# Side-chain preferences of a minibinder against an Xre/MbcA/ParS-like antitoxin

The target is an antitoxin Xre/MbcA/ParS-like toxin-binding domain-containing protein from Gammaproteobacteria.

Target sequence: MHKEQDIEINCTRAGPMLMKLFRHWQISTGEQLSLLGLPQDDRAALAKYRNGQPIADDRDKMERVGMLLGIHKSLRLLFPHNRELAYGWMTQPNLAFQGATPVELIGEQGMAGLSMVQAYLDVQKAGSV

Starting binder sequence: RSPEERALERQFRRFLRRFLDDHGGEDDFSPDIRRRYEAFLDVFPFLKAVLTGDEDAFDRFLA

Folding the sequences together gives this model.
Amino acid sequence: MHKEQDIEINCTRAGPMLMKLFRHWQISTGEQLSLLGLPQDDRAALAKYRNGQPIADDRDKMERVGMLLGIHKSLRLLFPHNRELAYGWMTQPNLAFQGATPVELIGEQGMAGLSMVQAYLDVQKAGSV
Amino acid sequence: RSPEERALERQFRRFLRRFLDDHGGEDDFSPDIRRRYEAFLDVFPFLKAVLTGDEDAFDRFLA
Repeated sequence: MHKEQDIEINCTRAGPMLMKLFRHWQISTGEQLSLLGLPQDDRAALAKYRNGQPIADDRDKMERVGMLLGIHKSLRLLFPHNRELAYGWMTQPNLAFQGATPVELIGEQGMAGLSMVQAYLDVQKAGSV
Repeated sequence: RSPEERALERQFRRFLRRFLDDHGGEDDFSPDIRRRYEAFLDVFPFLKAVLTGDEDAFDRFLA
């Protein structure tokens, strides 16, 4: 049971490090907002994470980060010899999502969309074994 | 254990506790919630890199 001194790790680099993933995926600011569950007009919140606001204090954002890392891990496993395909997958229209990109699905469905994308990739990994 | 590792452990336990509380415990997980929980555990080493600012480990994961 801690007091005011039981504060989170000051992970000021977590936001900038997450931005590295977004740069690999080559996604726009609007798409980054969608993946983090931020309103499209809330560029200030995104800028705060880019400038070191700790993500771990926000449970929804923390969960989203975990899911996004899981997606990248799955893509690395599915495309171990073609990073262009792995990095580009999140912005490619997909028939399993009725022509939406994975980013669009997540923007429309939130956490459920993240789960749907991960479930799709889990099936693909099982088929590639 | 370093103060950073202890703080990370507290943040991780707090996150897991909130997740379990929100969803009634592991025995009550829907298939969707179970998938999210397991995915999160699977990536914990990489999430640890993010939470501790270990940029070298994270860059290796991204590459």

All structures and effects described here are computed, and none is confirmed by experiment.

## Contacts across the three binder helices

Round 1 changes binder leucine 8 to phenylalanine and aspartate 42 to asparagine. Leu8 rests on target Ile9, and Asp42 forms a salt bridge with target Lys73. The variant's predicted affinity rises above that of the starting design, making it the current lead. Phe8 keeps the same partner, while Asn42 only grazes the target. The binder shifts, bringing its Ala39 against target Gly66 and Met67 and its Phe46 against target Leu69, which may outweigh the lost salt bridge.

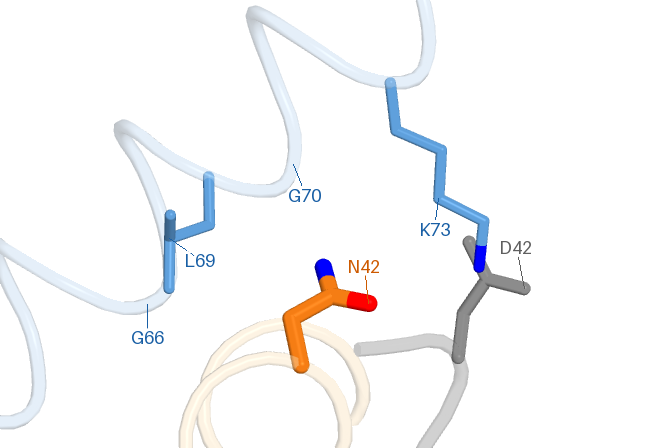
Aspartate 42 (gray) to asparagine (orange), with target Gly66, Leu69, Gly70 and Lys73 in blue. The close-ups each come from a single predicted structure, whose polar contacts are dashed; the text counts only contacts that most of the models share.

Round 2 returns phenylalanine 8 to leucine and changes phenylalanine 58 to leucine and phenylalanine 61 to methionine. Phe8 touches target Ile9, while the other two rings cover target Met17, Lys20, Leu69, His72 and Lys73. The substitutions appear to improve modelled binding and are carried forward. Leu8 and Leu58 retain target Ile9 and Met17, respectively, and Met61 makes little contact. New hydrogen bonds, from binder Arg35 to target Ser115 and through the backbone between binder Leu62 and target His24, may compensate.

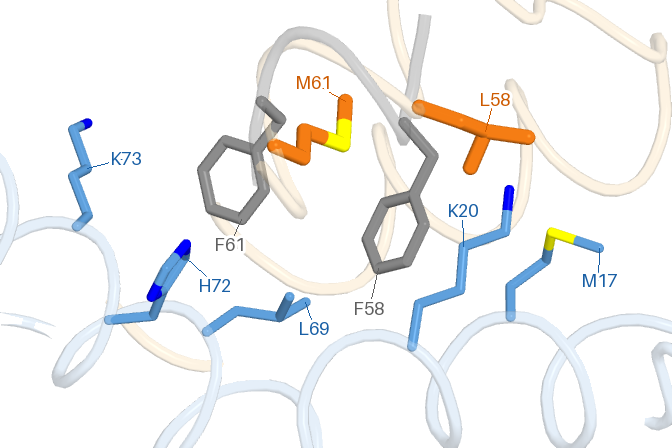
Phenylalanine 58 to leucine and phenylalanine 61 to methionine, near target Met17, Leu69 and His72.

Round 3 changes valine 43 to alanine, phenylalanine 46 to alanine and alanine 63 to asparagine. Val43 meets target Met62 and Val65, Phe46 covers target Ala14, Met17, Val65 and Leu69, and Ala63 makes backbone hydrogen bonds with target His72 and Arg76. This binder is predicted to engage far less tightly than the current lead. It cannot be placed reliably, plausibly because the alanines remove central hydrophobic packing.

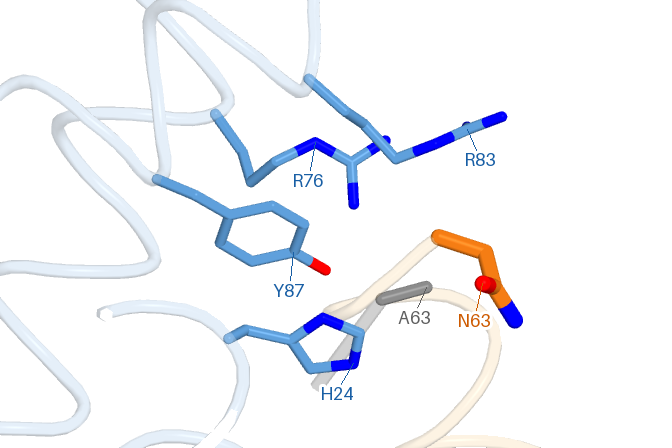
Alanine 63 to asparagine, with target His24, Arg76, Arg83 and Tyr87.

Round 4 changes methionine 61 to tyrosine and alanine 63 to glycine. Met61 skims target His72, to which the Ala63 backbone bonds. The pair is a large predicted loss for binding, leaving no dependable pose. Glycine may loosen the binder's terminus, although tyrosine could also be responsible.

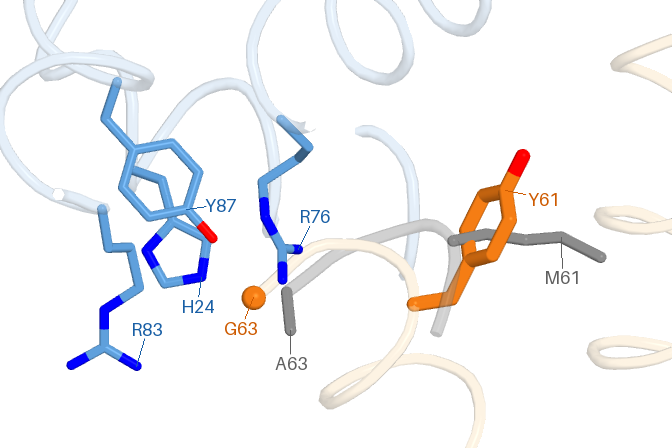
Alanine 63 to glycine and methionine 61 to tyrosine, with target His24, Arg76 and Tyr87.

## The Ser115 patch and the binder's terminal helix

Round 5 changes leucine 8 to alanine and arginine 35 to lysine. Leu8 contacts target Ile9, while Arg35 hydrogen-bonds to target Ser115 and lies along Gln118 and Ala119. The variant is dropped, as it is expected to bind worse. Ala8 scarcely reaches its partner, and Lys35 trades the serine bonds for a salt bridge with target Asp122, apparently too little compensation.

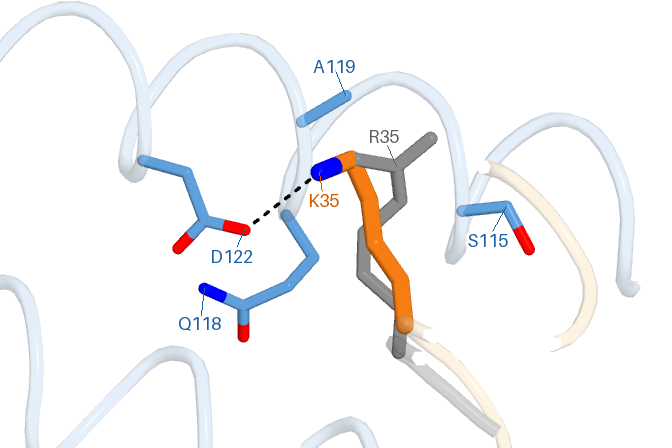
Arginine 35 to lysine, beside target Ser115, Gln118, Ala119 and Asp122.

Round 6 changes arginine 18 to methionine and leucine 62 to isoleucine. Arg18 sits near the similarly charged target Arg59, and Leu62 contacts target Met17 and His24. With these substitutions, predicted binding weakens sharply, and no clear pose emerges. Removing a repulsion should help, so suspicion falls on isoleucine, whose branching near the backbone may disturb the helix end.

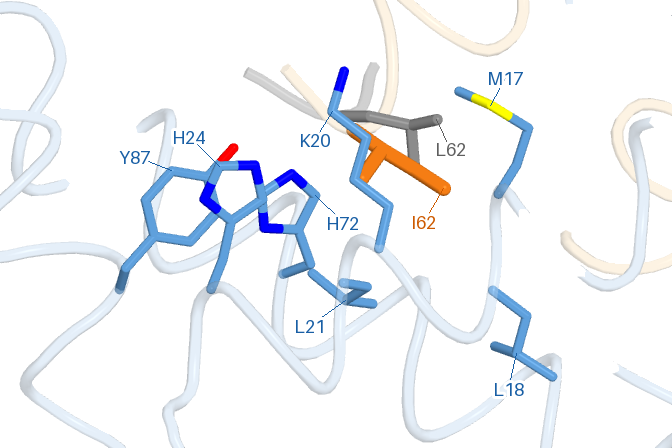
Leucine 62 to isoleucine, among target Met17, Leu21, His24 and His72.

Round 7 changes arginine 36 to methionine and methionine 61 to histidine. Arg36 forms a salt bridge with target Glu63, whereas Met61 only brushes target His72. Computed affinity sinks far below the current lead's, and the binder's placement becomes uncertain. Methionine cannot preserve the charge pair, which is one plausible cause.

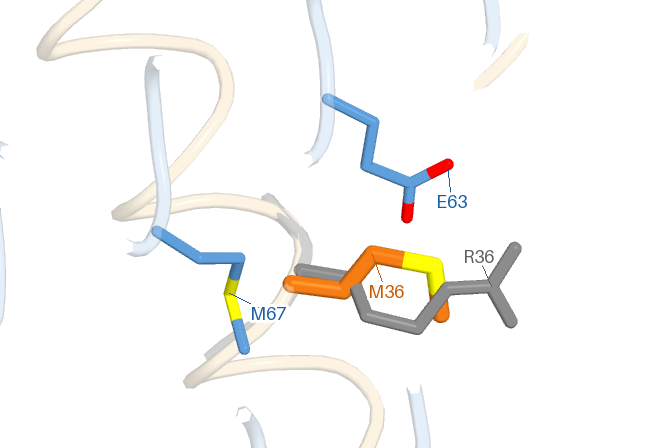
Arginine 36 to methionine, with target Glu63 and Met67.

## The face of the binder's second helix

Round 8 changes glutamine 11 to arginine and valine 50 to aspartate. Gln11 contacts target Ile7, Glu8 and Ile9, and Val50 nestles among target Cys11, Arg13, Ala14 and Met17. The pair appears to impair modelled binding. Arg11 merely grazes target Ile9, and Asp50 retains only target Arg13, suggesting that a carboxylate suits this largely nonpolar site poorly.

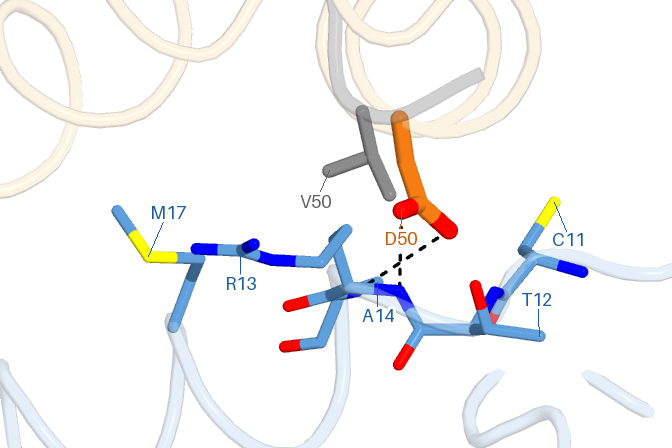
Valine 50 to aspartate, with target Cys11, Arg13, Ala14 and Met17.

Round 9 changes asparagine 42 to tryptophan and valine 50 to tyrosine. Asn42 hydrogen-bonds to the backbone of target Gly66, and Val50 occupies the site around target Ala14. This binder is expected to hold the target far less tightly than the current lead does. No trustworthy pose results, perhaps because one or both rings crowd closely fitted surfaces.

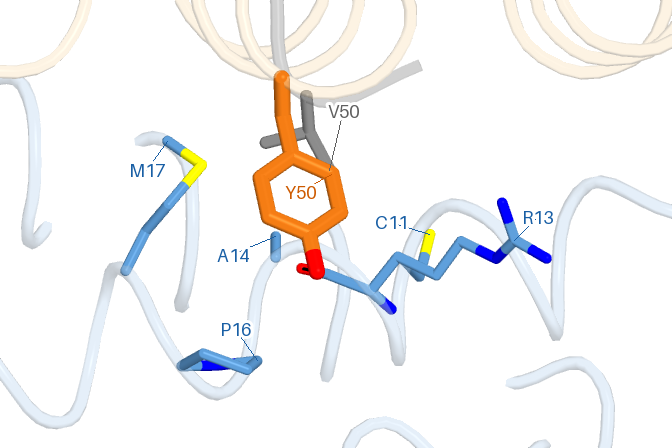
Valine 50 to tyrosine, with target Arg13, Ala14, Pro16 and Met17.

Round 10 changes arginine 35 to alanine and alanine 63 to valine. Arg35 spans target Ser115, Gln118 and Ala119, and the Ala63 backbone bonds to target His72 and Arg76. The combination is a large loss for predicted binding, with the pose unresolved. Alanine is probably too short to cover the serine patch, though the terminal substitution may contribute.

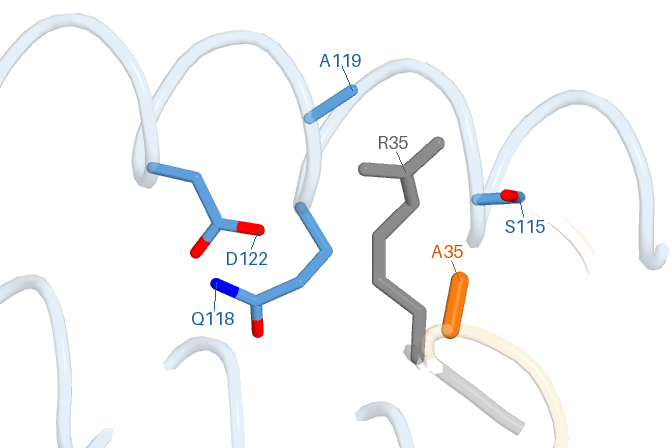
Arginine 35 to alanine, with target Ser115, Gln118, Ala119 and Asp122.

Round 11 changes alanine 39 to glycine and valine 43 to phenylalanine. Ala39 lies against target Gly66 and Met67, and Val43 against target Met62 and Val65. The variant is predicted to bind better and becomes the current lead. Gly39 makes little contact, but Phe43 keeps valine's partners and adds target Ile55 and Ala56. The ring likely covers hydrophobic surface beyond valine's reach.

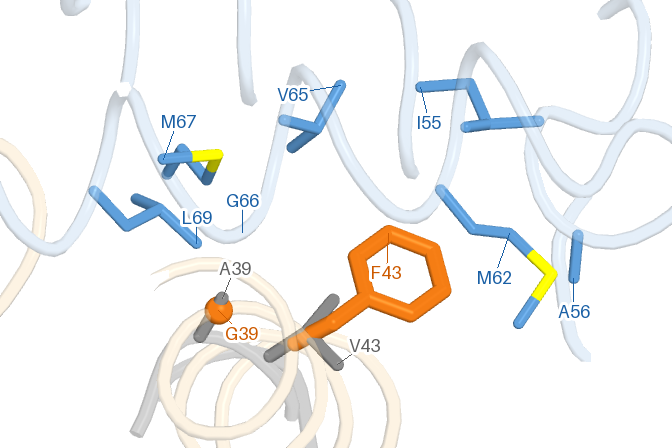
Valine 43 to phenylalanine and alanine 39 to glycine, with target Ile55, Ala56, Met62 and Gly66.

Round 12 changes phenylalanine 40 to histidine, phenylalanine 46 to tryptophan and valine 50 to leucine. Phe40 touches target Met62 and Glu63, while Phe46 and Val50 share target Ala14 and Met17. With these substitutions, modelled binding weakens greatly, and no reliable pose remains. Enlarging two neighbours together may overfill their shared site.

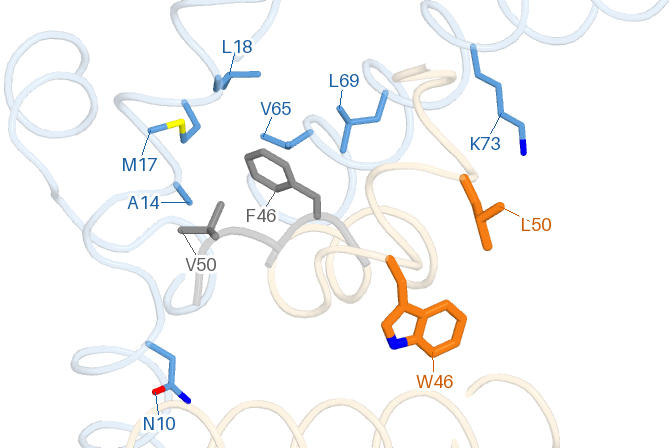
Phenylalanine 46 to tryptophan and valine 50 to leucine, with target Ala14, Met17 and Leu69.

## The target's N-terminal loop and helical surfaces

Round 13 changes phenylalanine 15 to leucine and leucine 62 to histidine. Binder Phe15 rests on target Met62, and binder Leu62 on target Met17. Predicted affinity falls far below the current lead's, and the pose is uncertain. Polar histidine may be a poor partner for methionine, although the lost ring could also matter.

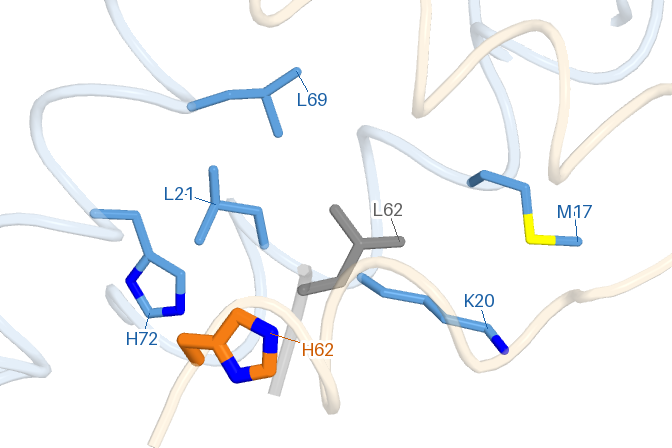
Leucine 62 to histidine, near target Met17, Lys20, Leu21 and His72.

Round 14 changes glutamine 11 to threonine, phenylalanine 46 to leucine and leucine 51 to alanine. Gln11 touches target Ile7, Phe46 bridges target Ala14, Met17 and Leu69, and Leu51 has no consistent partner. The set appears to impair computed binding severely. Thr11 and Ala51 contribute little or no contact, Leu46 keeps only target Leu69, and binder Phe43 and Val50 lose some packing. Leucine seems too small to bridge the two target helices.

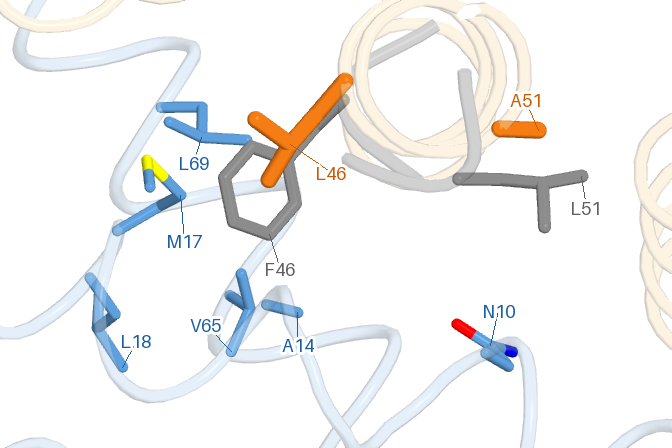
Phenylalanine 46 to leucine and leucine 51 to alanine, with target Ala14, Met17 and Leu69.

Round 15 changes arginine 35 to tyrosine and valine 50 to isoleucine. Arg35 contacts target Ser115, Gln118 and Ala119, and Val50 contacts target Arg13, Ala14 and Met17. This binder is predicted to engage more tightly than the current lead and replaces it. Tyr35 covers the same patch and hydrogen-bonds to target Asp122, while Ile50 adds target Cys11. Either may help, the ring by combining packing with a polar bond, and isoleucine by extending valine's shape modestly.

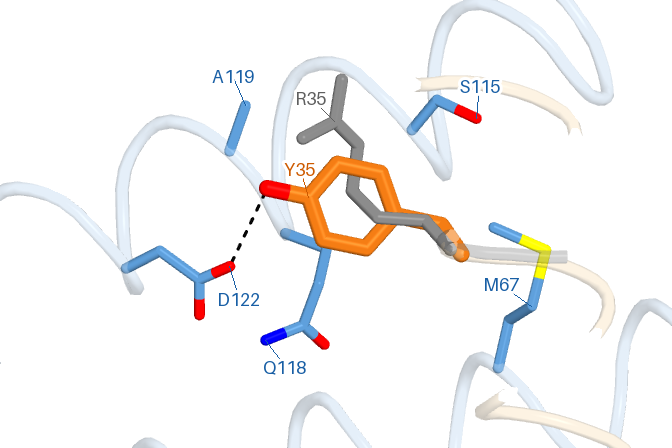
Arginine 35 to tyrosine, beside target Ser115, Gln118, Ala119 and Asp122.

Round 16 changes phenylalanine 15 to histidine and arginine 60 to glutamate. Phe15 contacts target Asp6, Arg59 and Met62, whereas Arg60 has no stable partner. The pair is roughly neutral for predicted binding and is not retained. His15 keeps only target Met62, and Glu60 brushes target Arg76. New contacts from binder Ala7 and Gln11 to the target's N-terminal loop may offset the losses.

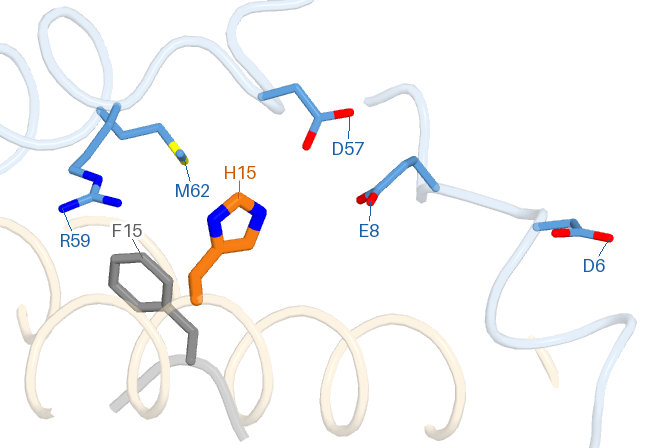
Phenylalanine 15 to histidine, with target Asp6, Arg59 and Met62.

Round 17 changes glutamine 11 to methionine and phenylalanine 40 to leucine. Gln11 hydrogen-bonds to the backbone of target Glu8, and Phe40 meets target Met62 and Glu63. The variant shows no clear predicted gain or loss, so the current lead stands. Met11 finds target Ala56 and Leu40 retains target Met62, apparently an even exchange.

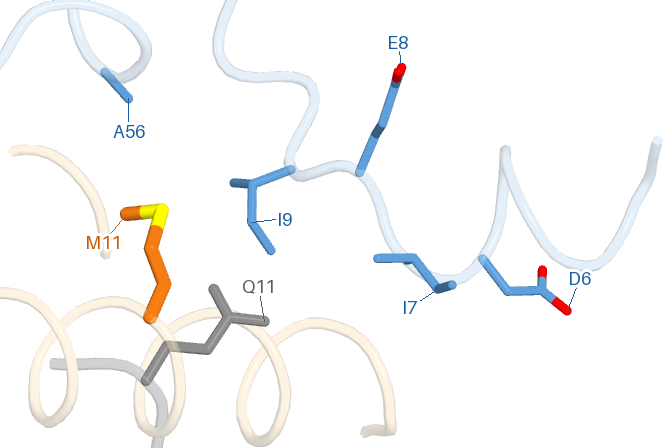
Glutamine 11 to methionine, with target Ile7, Glu8, Ile9 and Ala56.

## The interface as a whole

The best design comes from round 15 and is predicted to bind far better than the starting binder, in a confidently modelled pose. It carries Tyr35, Gly39, Asn42, Phe43, Ile50, Leu58 and Met61.

Final binder sequence: RSPEERALERQFRRFLRRFLDDHGGEDDFSPDIRYRYEGFLNFFPFLKAILTGDEDALDRMLA

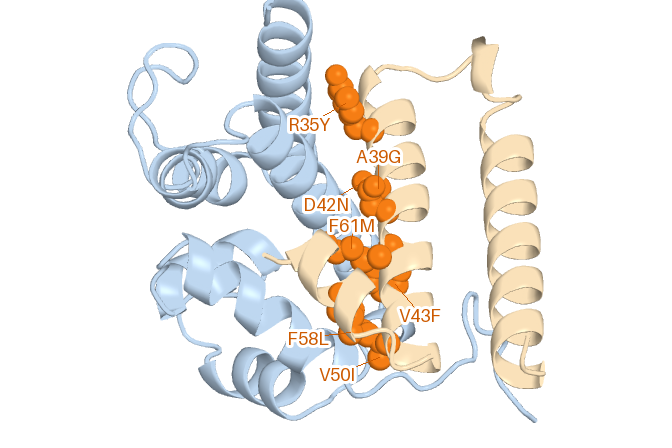
The final complex, with the target pale blue, the binder pale orange and side chains that differ from the start as orange spheres.

The predictions favor a hydrophobic face on the binder's second helix: phenylalanine at 43 reaching target Ile55, Met62 and Val65, phenylalanine at 46 spanning target Ala14, Met17 and Leu69, and isoleucine at 50 beside target Cys11. Alongside it, they favor tyrosine at 35 bonding to target Asp122 and arginine at 36 pairing with target Glu63. At the binder's end, they favor leucines at 58 and 62 against target Met17, with methionine at 61 and alanine at 63. Binder positions 11, 15 and 40 tolerate some change.

Because substitutions always come in groups, each preference is an inference. With that caveat, the predictions favor designs that avoid shrinking 43, resizing 46, placing charge or much more bulk at 50, shortening 35, neutralizing 36 or replacing the last two residues.